Client: How does a binder grip a mostly helical surface where aromatic and aliphatic side chains lie among charged ones? The target is an ArsR/SmtB family transcription factor from Alphaproteobacteria: MPNQDAHVAKMFHAMGDATRLGVVERLARGPAPVGELFGAVSMTLPSFLQHLRLLEDCGIIQSEKVGRVRTCSLQPDGLSAAKSWIDVQRSAWASRLEALEDYVAEASRNDPGKDRHG

The starting design is an 85-residue minibinder: SSSENIKKAKEYLKKFKEVSKKVFKALDKLFENFFNPKYYKEFKELFNEAKSLLSKVADYIKKIDPDLSDEIKKVLKKWDKIFSQ

Computed backbone of the complex, before any changes:
Amino acid sequence: MPNQDAHVAKMFHAMGDATRLGVVERLARGPAPVGELFGAVSMTLPSFLQHLRLLEDCGIIQSEKVGRVRTCSLQPDGLSAAKSWIDVQRSAWASRLEALEDYVAEASRNDPGKDRHG
Amino acid sequence: SSSENIKKAKEYLKKFKEVSKKVFKALDKLFENFFNPKYYKEFKELFNEAKSLLSKVADYIKKIDPDLSDEIKKVLKKWDKIFSQ
């Protein structure tokens, strides 16, 4: 499942930036034109559009151009795949943690002077 | 000593188990709240704490079972790659 890992990594990369987090927070209140979103930041327009492209490429937002106006909105299903992936990781990690606990407990019982064959 | 290393590994693993439950709850909150910066900050802090604890487990296990230590470190690298930490 390498593509799911890369997809989720893109989403978390997108969350690691204050500008992109601000855009997502604003769009949680409803769609907004790019000009309105741009008005809330202090950077060049090309730099800001690159932030929007990152969010759109990872499926967090979508946009539609009607005439000269581009309007962004949250992607309603964009977060479901990441949530499903997180649930799979939670289960896999819980199993590994239980195995690691058992391993360490067994090592405690066998500590004194056991063979250390590599 | 190997006995002290095992004891420390158990101690840090217990702490990691508690923090890792908080990490996954923080992830749930983060997604449920559309990446609200408050929940992103909470996740990041908990994730960094969990990484530190599990890294200590790997360090203490290394002299007892280096293959297991390496397996743990691969998990840490996978998480870093995904979560950008």

Consultant: It has to cover the oily groups without stranding a charge. All structures and outcomes here are computed by prediction rather than measured in an assay. Each step is compared with the baseline, the best design so far.

Client: Binder Ala9 has no steady contact, loop residue Phe34 rests on target Leu74 and Leu79, and Tyr40 on target Met15, Gly16 and Leu21. Is A9I+F34L+Y40R likely to reinforce the interaction?

Consultant: Yes, likely reinforced, and this becomes the baseline. Ile9 reaches target Val104, Leu34 moves to Val24, and Arg40 hydrogen-bonds to the target backbone at Phe12 and Met15. Any of these could contribute.

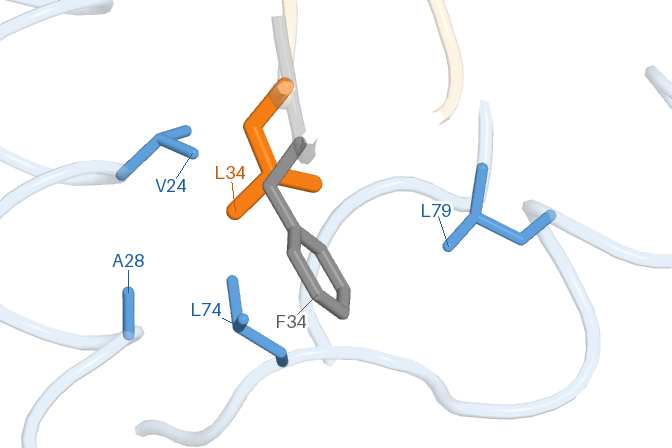
F34L beside target Val24, Leu74 and Leu79, with the old side chain gray, the new one orange and target residues blue. In every panel, a dashed line is a polar contact in that particular model; a bond that most other predictions lack is treated as absent in the text.

Client: Binder Phe31, in helix 1, contacts target Met11, Phe12, Ala82 and Ile86. In helix 3, Ile72 meets target Leu100 and Lys78 pairs with Asp5. Would F31A+I72T+K78E bind less well?

Consultant: Yes, far less well in the prediction. Ala31 only grazes the target, while Thr72 and Glu78 hold nothing steadily. Lost packing and a lost salt bridge probably share the blame.

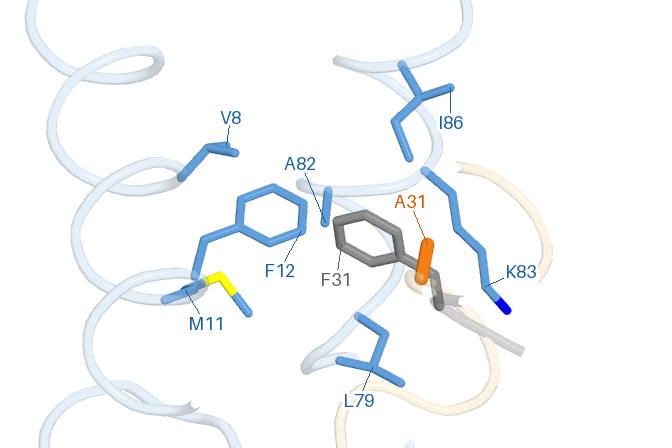
F31A among target Met11, Phe12, Ala82 and Ile86.

Client: Binder Ser3 makes a backbone hydrogen bond to target Asp111, Leu13 lies against Leu97, Leu100 and Glu101, and Ile72 against Leu100. Is S3Q+L13M+I72E deleterious?

Consultant: Yes, it is predicted to be strongly deleterious. Gln3 keeps the bond, Met13 trades target Leu97 for Val104, and Glu72 pairs with Arg96. Binder Phe31 also leaves target Met11 and Phe12, which may outweigh the new salt bridge.

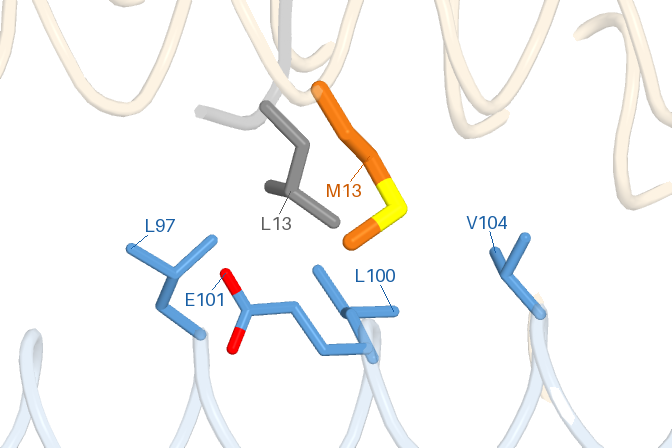
L13M with target Leu97, Leu100, Glu101 and Val104.

Client: Binder loop residue Asp65 touches and hydrogen-bonds to target Tyr103. How should D65N rank?

Consultant: Level with the baseline in predicted binding, so it is not kept. Asn65 makes the same contacts, suggesting that the charge is dispensable.

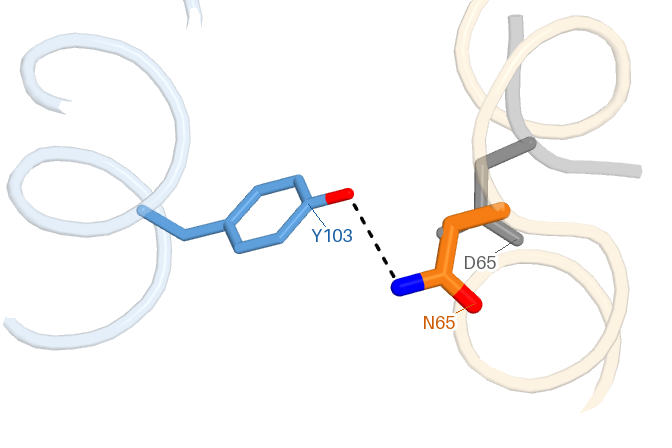
D65N next to target Tyr103.

Client: Binder Ile6 sits on target Ala107, Ser108 and Asp111, Leu27 on Phe12 and Ile86, and Trp79 on Trp93. Is I6E+L27Y+W79Y likely to reinforce binding?

Consultant: No, likely undermined, and badly. Glu6 hardly reaches the target. Tyr27 hydrogen-bonds to the backbone of target Ala82, and Tyr79 to Gln89 and Trp93, but binder Leu30 and Phe31 lose target Phe12. The new bonds apparently cannot repay the lost packing.

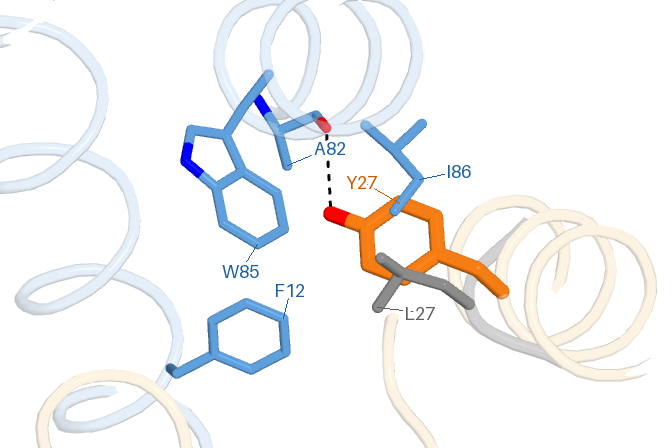
L27Y with target Phe12, Ala82, Trp85 and Ile86.

Client: Binder Lys25, in helix 1, has no lasting contact. Would K25D bind less well?

Consultant: No, about as well by prediction, and the baseline stays. Asp25 pairs with target Arg90, perhaps adding little because binder Asp28 already does so.

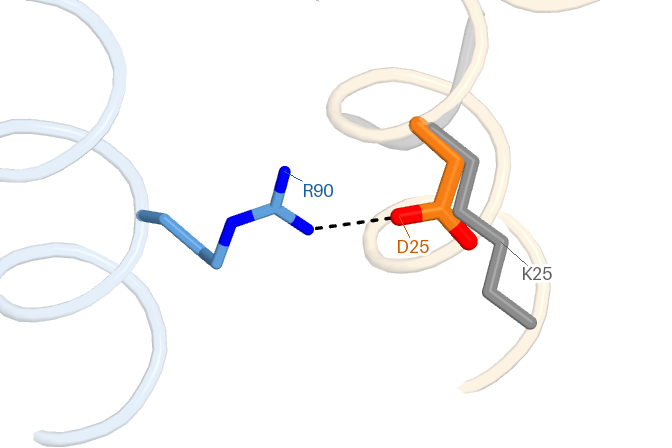
K25D near target Arg90.

Client: Binder Ser20 and Trp79 both touch target Trp93, and Phe31 occupies its patch around target Phe12. Is S20K+F31Y+W79Y deleterious?

Consultant: Yes, severely so in the prediction. The complex is too uncertain for its contacts to explain the loss.

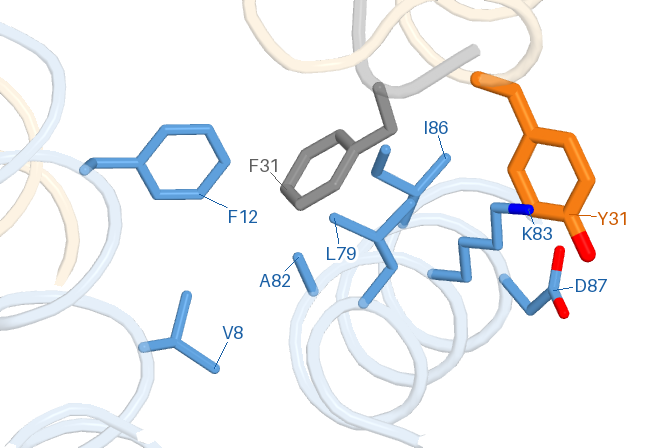
F31Y with target Phe12, Ala82, Lys83 and Ile86.

Client: Binder Phe24 lies along target Gln89, Arg90 and Trp93, while Phe31 and loop residue Phe35 share target Phe12. How should F24A+F31Y+F35L rank?

Consultant: Far below the baseline in predicted binding, with no reliable placement of the binder. Removing two rings and making another more polar may cost too much hydrophobic contact.

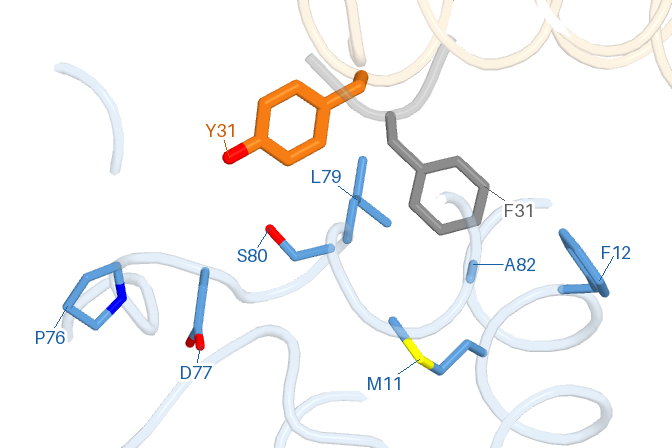
F31Y with target Met11, Phe12, Leu79 and Ala82.

Client: Binder Ile82, late in helix 3, touches target Asp5 and Trp85. Is I82E likely to reinforce the interaction?

Consultant: No, likely undermined by a wide margin. Glu82 still meets target Trp85 but brings a negative charge close to Asp5, so repulsion is a plausible cause.

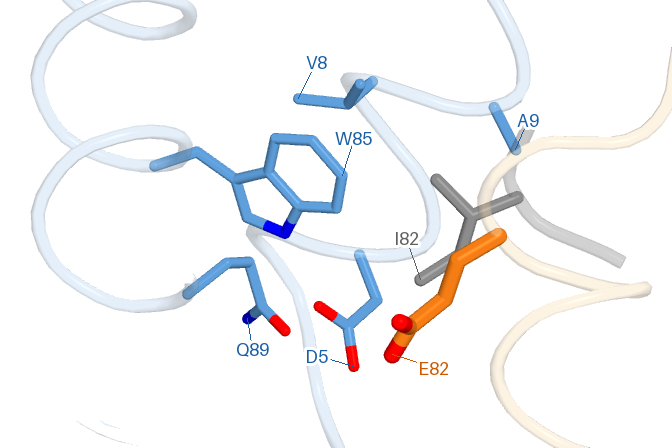
I82E near target Asp5 and Trp85.

Client: Binder Asp28 pairs with target Arg90, Phe35 covers Phe12 and Met15, and Val75 brushes Arg96. Would D28E+F35M+V75S bind less well?

Consultant: Yes, it is expected to bind less well. Each replacement keeps those partners, with Glu28 also near target Asp87. Binder Leu27 and Phe31 lose target Phe12 as Arg40 and Lys44 settle against it, possibly a poor exchange.

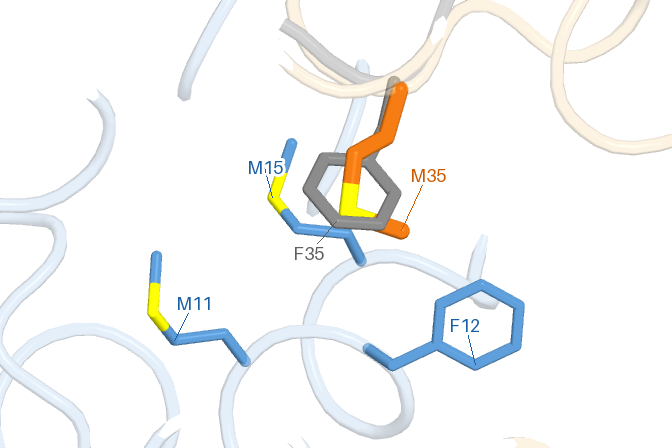
F35M with target Met11, Phe12 and Met15.

Client: Binder Ile9 meets target Val104, Phe31 the Phe12 patch, and Ile82 both Asp5 and Trp85. Is I9L+F31Y+I82V deleterious?

Consultant: Yes, the predicted loss is large. Leu9 and Val82 keep their partners, but Tyr31 shifts to target Leu79, Ala82 and Lys83, and binder Leu27, Leu30 and Phe43 all lose target Phe12. The hydroxyl may fit this oily patch poorly, though it is not tested alone.

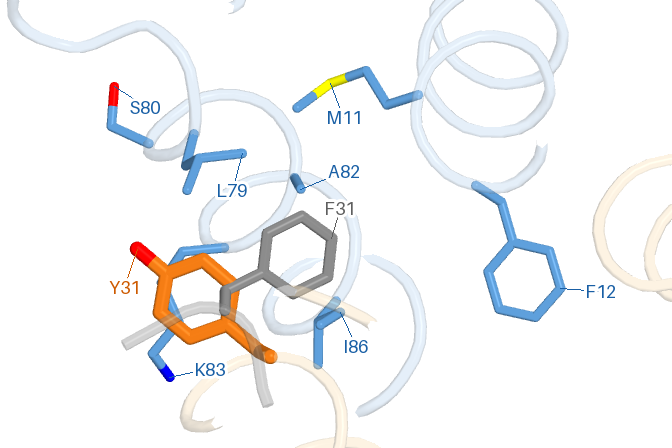
F31Y among target Phe12, Leu79, Ala82 and Lys83.

Client: Binder Trp79, in helix 3, rests on target Trp93. How should W79Y rank by itself?

Consultant: Above the baseline in predicted binding, and it is carried forward. Tyr79 lies against target Trp85, Gln89 and Trp93, hydrogen-bonding to the last two. A smaller ring with a hydroxyl seems to suit this partly polar spot. The earlier losses involving W79Y therefore probably come from its companion edits.

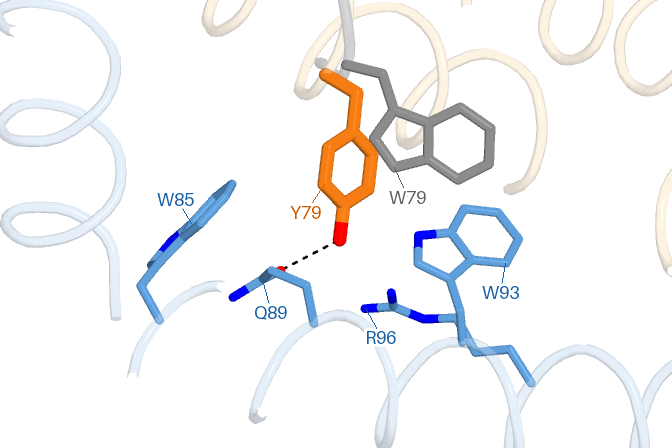
W79Y with target Trp85, Gln89 and Trp93.

Client: Binder Phe31 still contacts target Met11, Phe12, Ala82 and Ile86. Is F31K likely to reinforce binding?

Consultant: No, likely undermined, and heavily. Lys31 keeps target Ile86 and pairs with Asp87, but abandons the rest, and binder Leu27 loses target Phe12 too. A salt bridge appears a poor substitute for the ring.

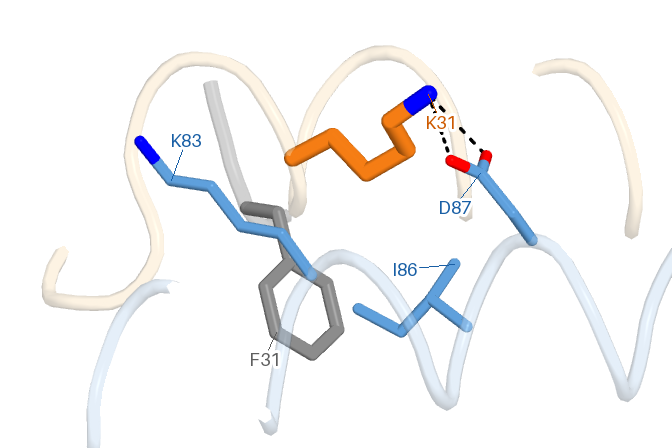
F31K with target Lys83, Ile86 and Asp87, the old binder laid onto the new pose.

Client: Binder Lys17, in helix 1, pairs with target Glu101, while Lys25 and Ser84 have no steady partners. Would K17A+K25D+S84N bind less well?

Consultant: No, it is predicted to bind better and becomes the baseline. Ala17 nestles against target Leu97, Asp25 pairs with Arg90, and Asn84 stays free. K25D alone is neutral on an earlier baseline, so Ala17 may be helping, but its share is not isolated.

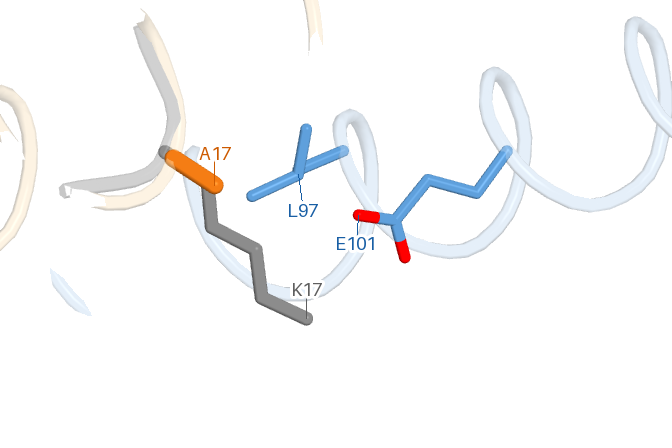
K17A beside target Leu97 and Glu101.

Client: Binder Leu34 touches target Val24 and Leu79, Phe43 touches Phe12, and Tyr79 bonds to Gln89 and Trp93. Is L34D+F43Y+Y79F deleterious?

Consultant: Yes, markedly so by prediction. Asp34 disengages, Tyr43 stays on target Phe12, and Phe79 packs without the hydrogen bonds. Both the charge facing a nonpolar patch and the missing hydroxyl are plausible causes.

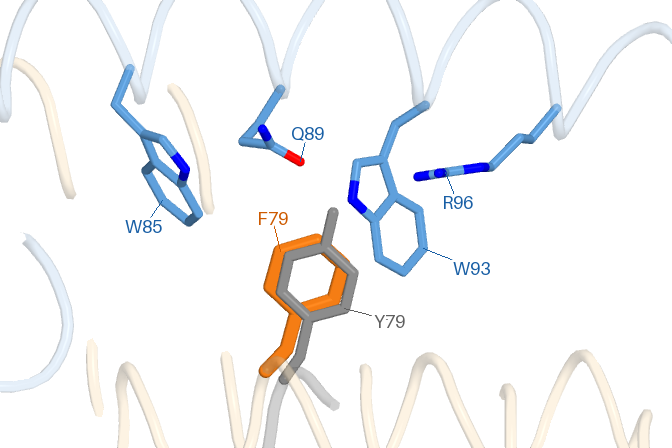
Y79F with target Trp85, Gln89 and Trp93.

Client: Binder Arg40, in helix 2, leans on target Phe12 and bonds to the backbone there and at Met15. How should R40L rank?

Consultant: Below the baseline in predicted binding. Leu40 only skims target Phe12, and binder Pro37 loses target Leu21. Leucine lacks arginine's reach and hydrogen-bond donors, which probably explains the drop.

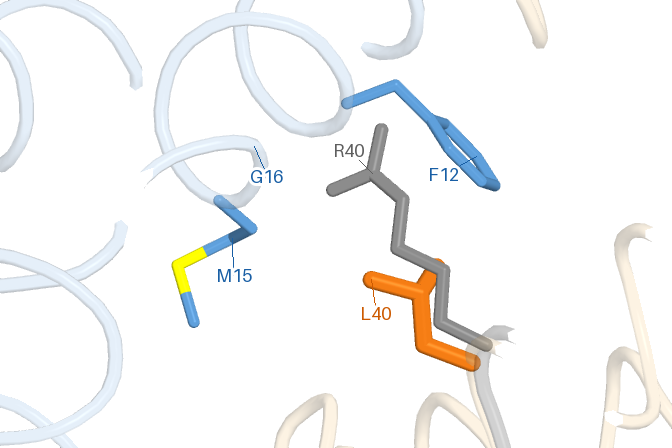
R40L near target Phe12, Met15 and Gly16.

Client: Binder Ala17 touches target Leu97, Phe35 spans Met11, Phe12 and Met15, and Lys78 pairs with Asp5 while lying near Arg96. Is A17I+F35L+K78Y likely to reinforce binding?

Consultant: No, likely undermined by a lot. Ile17 adds target Glu101, Leu35 retains only Met15, and Tyr78 swaps the salt bridge for a hydrogen bond and packing with Asp5. Thinner cover of target Phe12 may matter, as may binder Leu13 losing target Leu97.

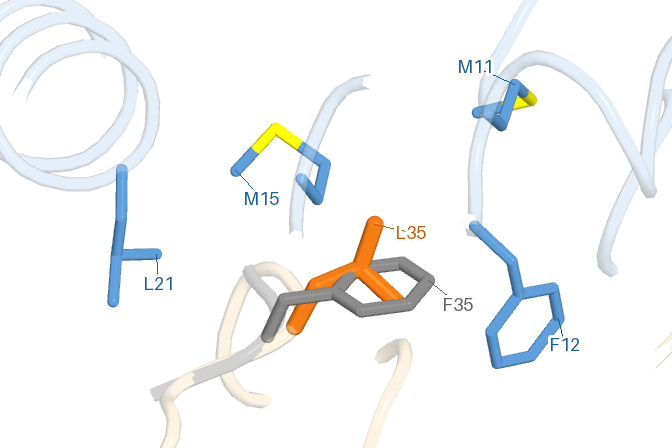
F35L with target Met11, Phe12 and Met15.

Client: Binder Phe24 lies on target Gln89, Arg90 and Trp93, Asp25 pairs with Arg90, and Arg40 holds the backbone at Phe12 and Met15. Would F24D+D25E+R40V bind less well?

Consultant: Yes, far less well by prediction, and no trustworthy arrangement emerges. Giving up both the ring and the backbone bonds is a plausible reason.

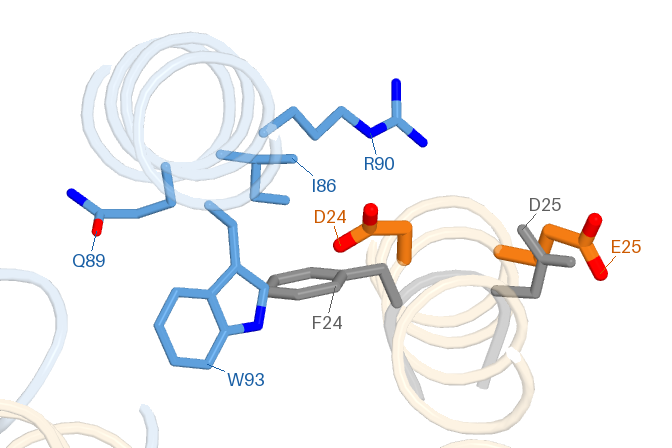
F24D+D25E with target Ile86, Gln89, Arg90 and Trp93.

Client: Which design is best overall?

Consultant: The one carrying A9I+K17A+K25D+F34L+Y40R+W79Y+S84N. Its modelled interface is confident, and its predicted binding is far better than the start's: SSSENIKKIKEYLKKFAEVSKKVFDALDKLFENLFNPKYRKEFKELFNEAKSLLSKVADYIKKIDPDLSDEIKKVLKKYDKIFNQ

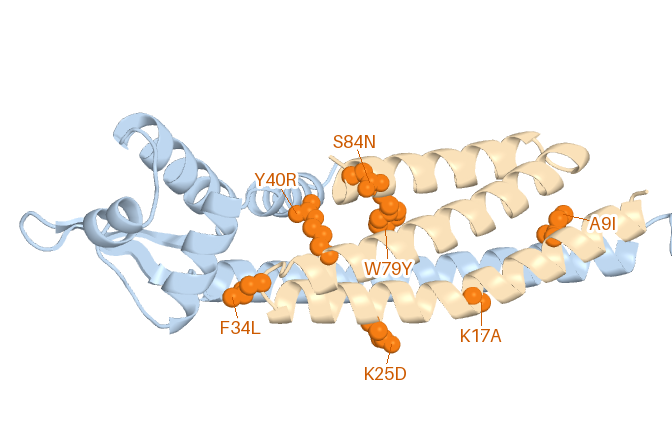
The final complex, with the target pale blue, the binder pale orange and side chains that differ from the start as orange spheres.

Client: What does this target want from a binder?

Consultant: The predictions favor a hydrophobic cluster around target Phe12, built from binder Leu27, Leu30, Phe31, Phe35 and Phe43, with phenylalanine at 31 best supported. Binder Phe16 and Phe24 cover target Trp93, while Ile6, Ile9, Leu13 and Ile72 follow the target helix from Leu97 onward. Leu34 and a small residue at 17 fit too, though their evidence comes from combined edits.

Polar groups are favored at particular spots: arginine at binder position 40 for the target backbone, and tyrosine at 79 for target Gln89 and Trp93. Position 65 accepts aspartate or asparagine.

The predictions argue against an acid at binder position 82, beside target Asp5, and against lysine at 31. Less conclusively, they disfavor other replacements of Phe31, shrinking Phe24 or Phe35, putting charges at 6, 34 or 72, and buying a salt bridge at the cost of packing around target Phe12.